User: A tryptophan sits in a loop of this target, two residues from an aspartate. How does a nanobody fit around it?

Advisor: The target is a DUF995 domain-containing protein from Paracoccaceae, possibly just one domain of it. All structures and outcomes here come from computer models, and none has been checked by experiment.

User: The target sequence is: MLRSACTSPTKFIISAAVGLFFVSSPVSAQEFMTQAELLATIPGRTIQAKTDKGVPWAQAYSAGKKKGNIAVNFNGEMLKSKWYVKDDQWCEDWGDGKACWDVERVDANSLRMYENGKPKKNLWKLK

The starting nanobody is: EVQLVESGGGVVQPGGSLRLSCVASRITSNLLNMAWYRQTPGNQRDWLATINPPDSLDYADSVKGRFTVSRDNAKNTVYLQMNSLRPEDTALYYCRDSSRDYWGQGTLVTVSS

A model of the two together, with the target as the first chain:
Amino acid sequence: MLRSACTSPTKFIISAAVGLFFVSSPVSAQEFMTQAELLATIPGRTIQAKTDKGVPWAQAYSAGKKKGNIAVNFNGEMLKSKWYVKDDQWCEDWGDGKACWDVERVDANSLRMYENGKPKKNLWKLK
Amino acid sequence: EVQLVESGGGVVQPGGSLRLSCVASRITSNLLNMAWYRQTPGNQRDWLATINPPDSLDYADSVKGRFTVSRDNAKNTVYLQMNSLRPEDTALYYCRDSSRDYWGQGTLVTVSS
């Protein structure tokens, strides 16, 4: 009786290890992140990156279900913006036009943003 | 006081190109949130293109593929490169600071044969 319970550890050994191993698997194999992956990754975080011309920036993203706020402090001026997710794209509303990206996860803390099918020069870094 | 000054307008034949400039004068401004608009007589200003933080570009369908917006922060300048110009692109072109709601005085583009 005790031996049968102790000797059926198939769930113990493999499940946890397998769970850790696939961390590097299907999401990294996809070209672009899904809506669910975006919502699990960006809201509640601060992102730092550089523009294509090398100018550093940082933006803080609020938590939210499918939309929220962005805060940027530049020289004492607070810019207003909102984030939302639509059709597997990360989107931001800055008042004129819209900004939407397809997003590729490069590693645990780095995202490659694609605007109109073209990759931006610099990665977004999750902080 | 910040002033926005557009330049580069003129007369061009259909199929031609022009590059418009929008310069923030009098102080160093960060041109984070800039847009281009155009207006024909008797109509409202139409949005054409935007360059947003952090470094996003958006275009109206009517100009997508023909117009390109860019920024040179060192010169406090935003550009609108207009290619494959058509007679319907004839208008007064404005830049706008979207964060502060400042407008330039406009530069005239005329596309005619």

Where do they meet?

Advisor: Numbering runs sequentially along each chain, with no antibody scheme. The tryptophan is target W94, which the nanobody's CDR1 and CDR2 loops touch. Target D96 forms a salt bridge with nanobody R96 and hydrogen bonds with nanobody Y37 and S98. Every mutation is in the nanobody.

User: What comes of N to G at position 30, in CDR1, with S to L at position 99, in CDR3?

Advisor: The pair is predicted to boost binding, and this mutant becomes the current lead. Nanobody S99 only grazes target L79, whereas leucine rests against both L79 and W94, a sensible match of nonpolar surfaces. G30 gives up most of the contact with target F74, while nanobody S29 gains hydrogen bonds to target N75 and E77. Either mutation could be responsible.

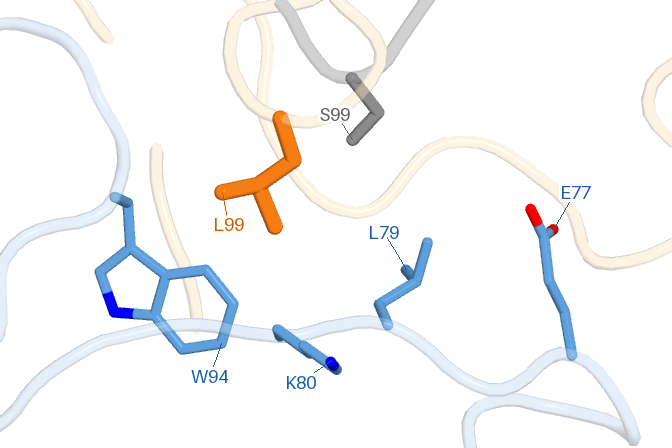
S to L at position 99 near target L79 and W94, with the old side chain gray, the new one orange and target residues blue. Dashes in these pictures mark polar contacts in a single prediction; the text counts only contacts that most of the models share.

User: And T to S at position 28, in CDR1, with S to T at position 98, in CDR3?

Advisor: Computed binding goes down sharply. Nanobody T28 has no stable contact to lose, but S98 lies against target G95 and D96 and hydrogen-bonds to the latter. The mutant has no reliable modelled placement, so its new contacts are unknown.

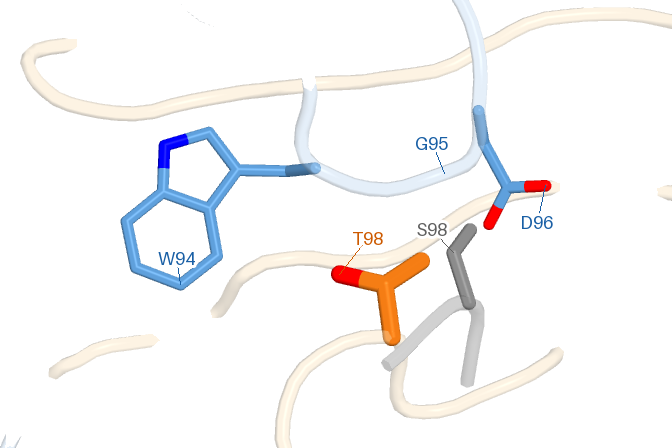
S to T at position 98, with target W94, G95 and D96.

User: What about S to T at position 98 with R to N at position 100, also in CDR3?

Advisor: Predicted binding is much weaker. Asparagine is uncharged and cannot reproduce the salt bridge from nanobody R100 to target E77. That may matter, but the complex is too uncertain to show it.

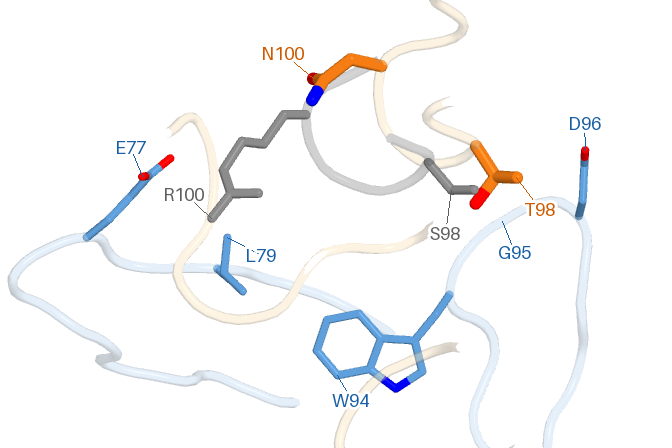
S to T at position 98 and R to N at position 100, with target E77, W94 and D96.

User: Suppose S to T at position 98 comes with N to L at position 33, in CDR1, and with D to G at position 55 and L to R at position 57, in CDR2.

Advisor: These are predicted to diminish binding greatly. In the current lead, nanobody N33 hydrogen-bonds to the backbone of target W94, which a leucine side chain cannot do. Nanobody D55 and L57 use their backbones to bond with target K120 and E115. No dependable arrangement emerges to single out a cause.

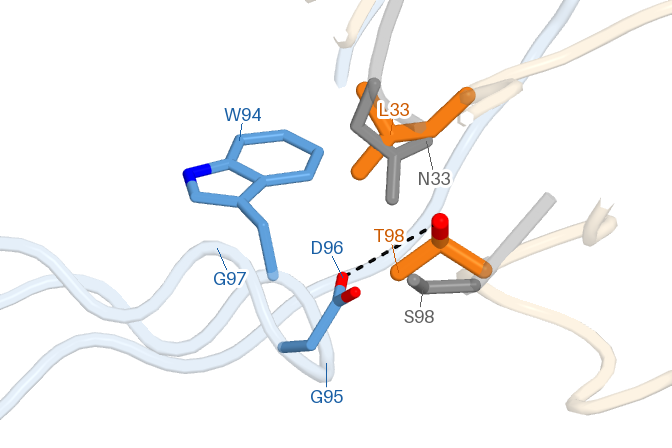
S to T at position 98 and N to L at position 33, with target W94, G95 and D96.

User: What does S to T at position 98 do alone?

Advisor: Computed binding drops steeply. The hydrogen bond shifts from target D96 to the backbone of W94. Nanobody S29 loses its bond to target N75, and L32 leaves target W94, although D55 gains a salt bridge with target K120. In this setting, the extra methyl group seems to unsettle the fit, which could also account for the previous three outcomes.

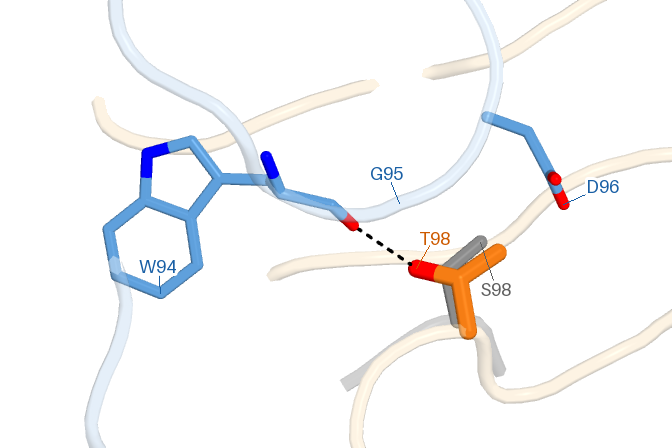
S to T at position 98, beside target W94, G95 and D96.

User: How about A to R at position 35, in CDR1, with D to Q at position 58, in CDR2?

Advisor: Predicted binding is far weaker. Nanobody A35 sits against target D96, and D58 touches target G97 and bonds to the backbone of K98. Arginine complements aspartate in charge but may be too long for an alanine's space. Without a credible model of the complex, that remains a guess.

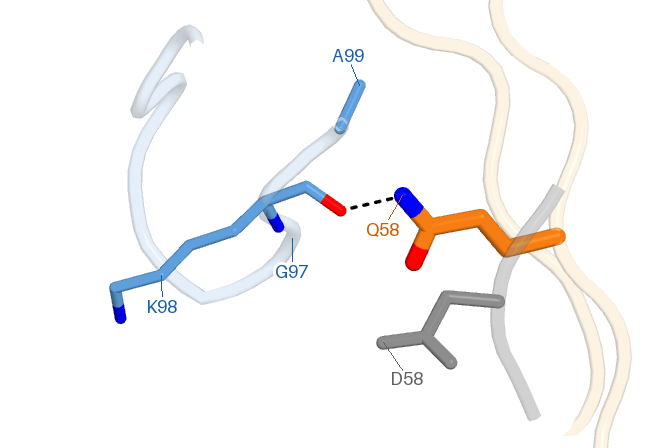
D to Q at position 58, with target G97, K98 and A99.

User: What happens with T to S at position 28, N to S at position 33 and, in CDR2, P to G at position 54?

Advisor: Computed binding goes up, making this the current lead. Nanobody S28 still has no lasting contact, and S33 keeps the bond to the backbone of target W94. G54 gives up proline's packing against target W57, W101 and W124, but forms a backbone hydrogen bond to target K120, as nanobody D55 loses its own. Proline lacks a backbone NH and restricts the loop, so glycine may free it, though no mutation is isolated.

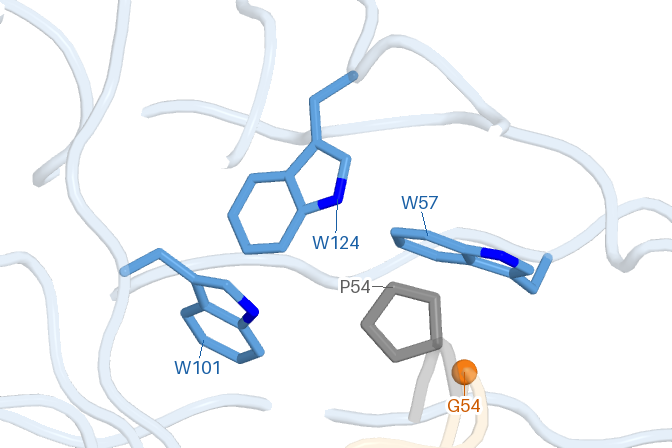
P to G at position 54, with target W57, W101 and W124.

User: And P to A at position 53 with L to R at position 57, both in CDR2?

Advisor: This combination is predicted to diminish binding. Alanine still touches target W94, and arginine keeps the backbone bond to target E115, but its positive charge lands near target K120. Repulsion could be the cost, as could the loss of proline's rigidity.

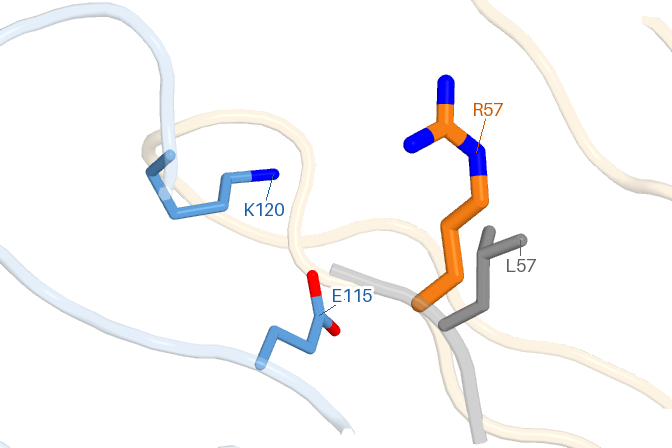
L to R at position 57, with target E115 and K120.

User: What about N to I at position 52, in CDR2?

Advisor: Predicted binding is stronger, and the mutant takes over as the current lead. Asparagine packs only against target W94, while isoleucine also reaches G97 and A99. Nanobody W47 and T50 gain hydrogen bonds to the backbone of target D96, though a few contacts elsewhere lapse. A branched hydrocarbon probably suits this nonpolar patch better than an amide.

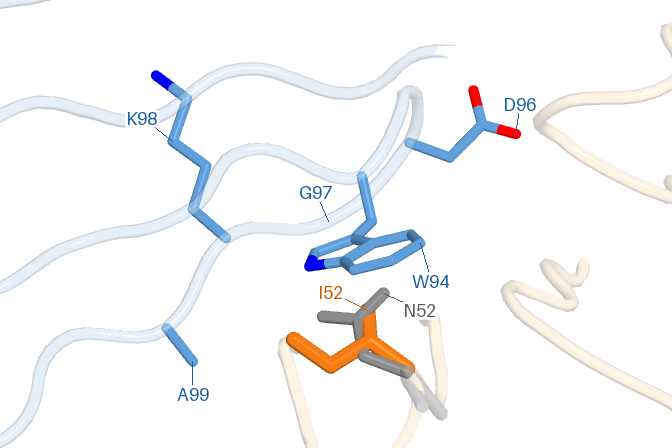
N to I at position 52, with target W94, G97 and A99.

User: Consider L to W at position 32, in CDR1, with I to F at position 52 and L to M at position 99.

Advisor: Computed binding falls a long way. Both aromatic rings touch more of the target: nanobody W32 adds V72 and W94, and F52 adds D96 and K98. However, M99 loses target L79, and the bonds from nanobody W47 to target D96 and from G54 to target K120 disappear. The added bulk may be displacing useful contacts.

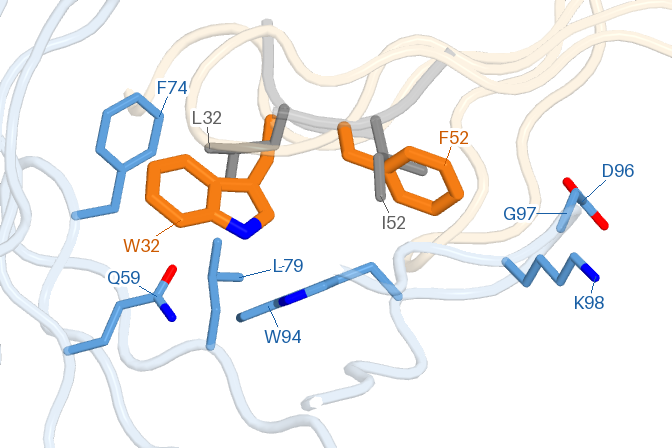
I to F at position 52 and L to W at position 32, with target F74, L79, W94 and G97.

User: How does P to L at position 53 fare alone?

Advisor: It is predicted to diminish binding substantially. Leucine keeps proline's contact with target W94 and adds W57 and F74, so the contacts don't explain the loss. Proline may hold CDR2 in shape, which would also fit the earlier alanine mutant.

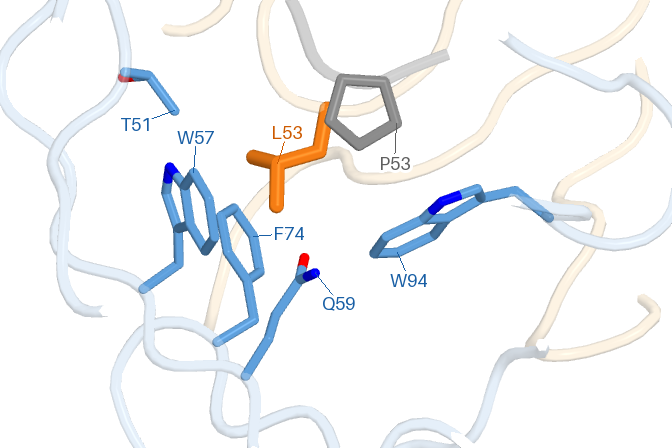
P to L at position 53, with target W57, F74 and W94.

User: What of G to W at position 30, A to L at position 35, I to L at position 52 and D to Y at position 58?

Advisor: Predicted binding is much weaker, with no trustworthy placement on the target. Three side chains grow, at positions facing target F74, D96 and the G97–K98 stretch, while the one beside target W94 changes shape. Crowding is plausible but cannot be pinned on any one mutation.

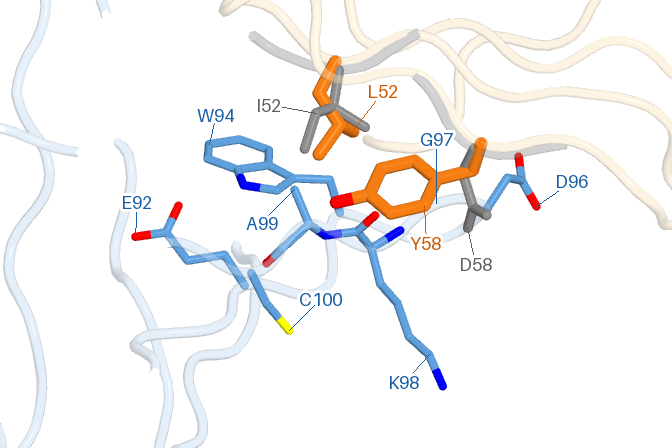
I to L at position 52 and D to Y at position 58, overlaid on the earlier design's pose, with target W94, G97 and K98.

User: And S to V at position 33, G to F at position 54, L to I at position 57 and S to T at position 98?

Advisor: Together they are predicted to boost binding, so this becomes the current lead. Nanobody F54 keeps the backbone bond to target K120 and lays its ring against target I47, A49, W57 and W124, a hydrophobic patch well suited to it. V33 loses a hydrogen bond but stays against target W94, and I57, like leucine, only brushes target E115. T98 now retains the bond to target D96, so its effect appears to depend on its surroundings. F54 is a likely contributor, but it is not isolated.

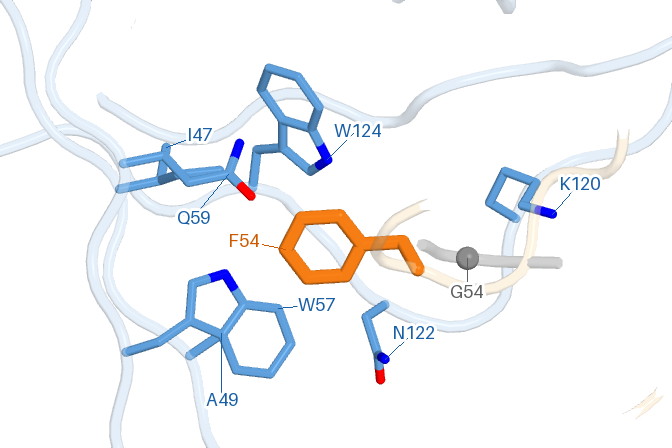
G to F at position 54, with target I47, A49, W57, K120 and W124.

User: What follows from L to N at position 31, in CDR1, I to V at position 57, T to Q at position 98 and L to P at position 99?

Advisor: Computed binding goes down. Nanobody N31 makes firmer contact with target F74, and V57 changes little. But Q98 loses the bond to target D96, and P99 keeps target L79 while letting go of W94. A looser hold on that target loop probably outweighs the gains.

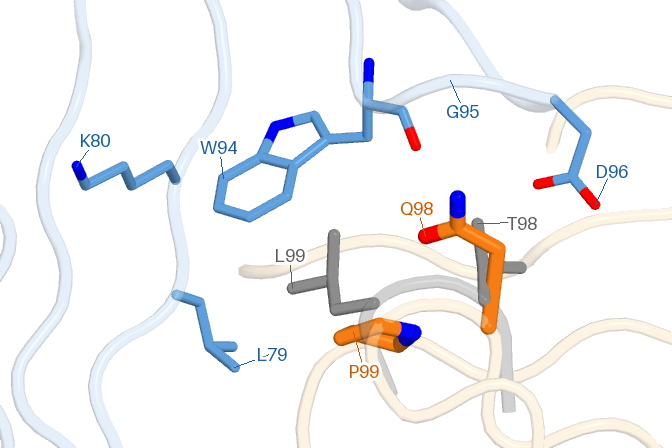
T to Q at position 98 and L to P at position 99, with target L79, W94 and D96.

User: How about L to M at position 32, D to L at position 55 and L to F at position 99?

Advisor: Predicted binding is far weaker. In the current lead, nanobody L32 nestles against target W57 and F74, L99 against L79 and W94, and D55 hardly meets K120. The replacements may fit less well, but the modelled complex is too doubtful to tell.

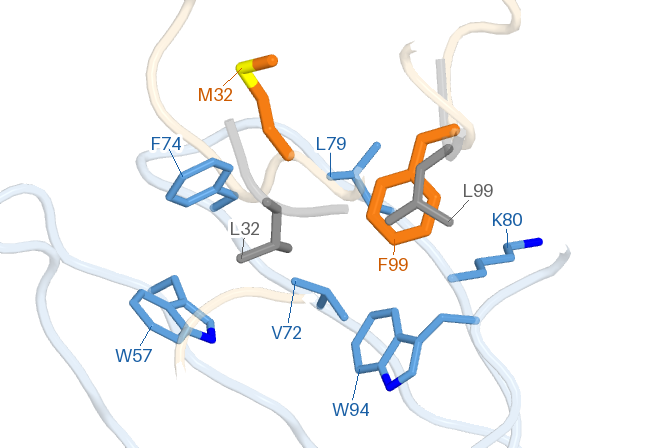
L to F at position 99 and L to M at position 32, overlaid on the earlier design's pose, with target W57, F74, L79 and W94.

User: And S to Y at position 28, S to W at position 29 and L to W at position 32, all in CDR1?

Advisor: Computed binding goes down markedly. Nanobody Y28 finds no stable partner, W29 loses serine's hydrogen bonds to target F74 and E77, and W32 trades target F74 for W94. Nanobody T50 also loses a bond to target D96. Large rings here seem to disrupt polar contacts.

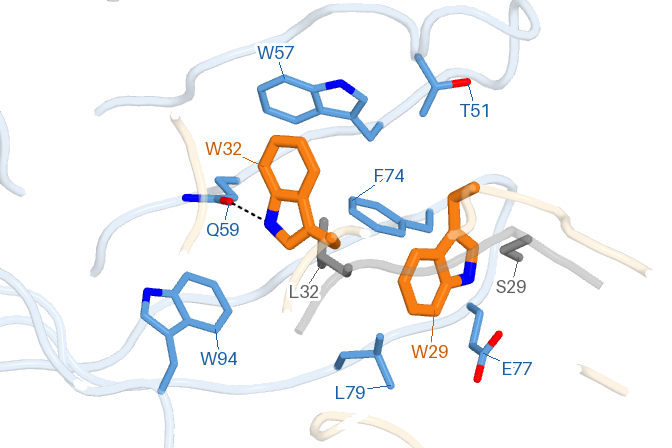
L to W at position 32 and S to W at position 29, with target W57, F74, E77 and W94.

User: Which design is best overall?

Advisor: The mutant that introduces F54 is best, with a confidently modelled interface and far stronger predicted binding than the start. Its sequence is: EVQLVESGGGVVQPGGSLRLSCVASRISSGLLVMAWYRQTPGNQRDWLATIIPFDSIDYADSVKGRFTVSRDNAKNTVYLQMNSLRPEDTALYYCRDTLRDYWGQGTLVTVSS

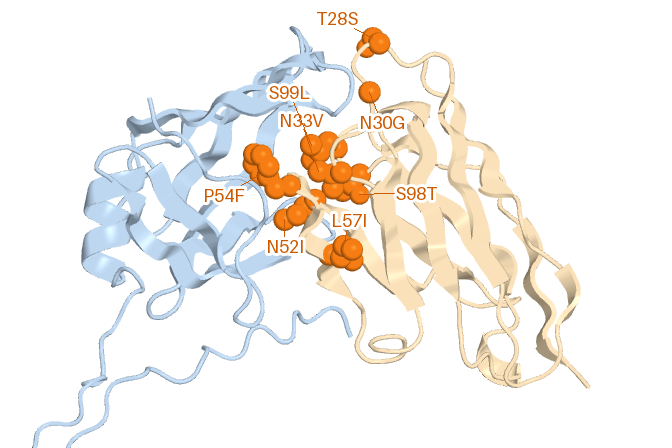
The final complex, with the target pale blue, the nanobody pale orange and side chains that differ from the start as orange spheres.

User: What does this target want from a binder?

Advisor: The predictions favor compact nonpolar side chains around target W94, supplied by nanobody V33, I52, P53 and L99. They favor polar partners for target D96: Y37, T50 and T98 for hydrogen bonds, and R96 for a salt bridge. Nanobody S29 and R100 engage target E77, while S56 and D58 add hydrogen bonds from CDR2. The best design also places an aromatic ring at position 54, against target I47, A49, W57 and W124.

The predictions argue against replacing P53. Less conclusively, since these mutations come in groups, they disfavor tryptophan at position 32, large residues at 29 and 35, and a positive charge at 57, near target K120. Extra contacts alone do not guarantee stronger predicted binding, particularly when they come at the expense of hydrogen bonds to target D96.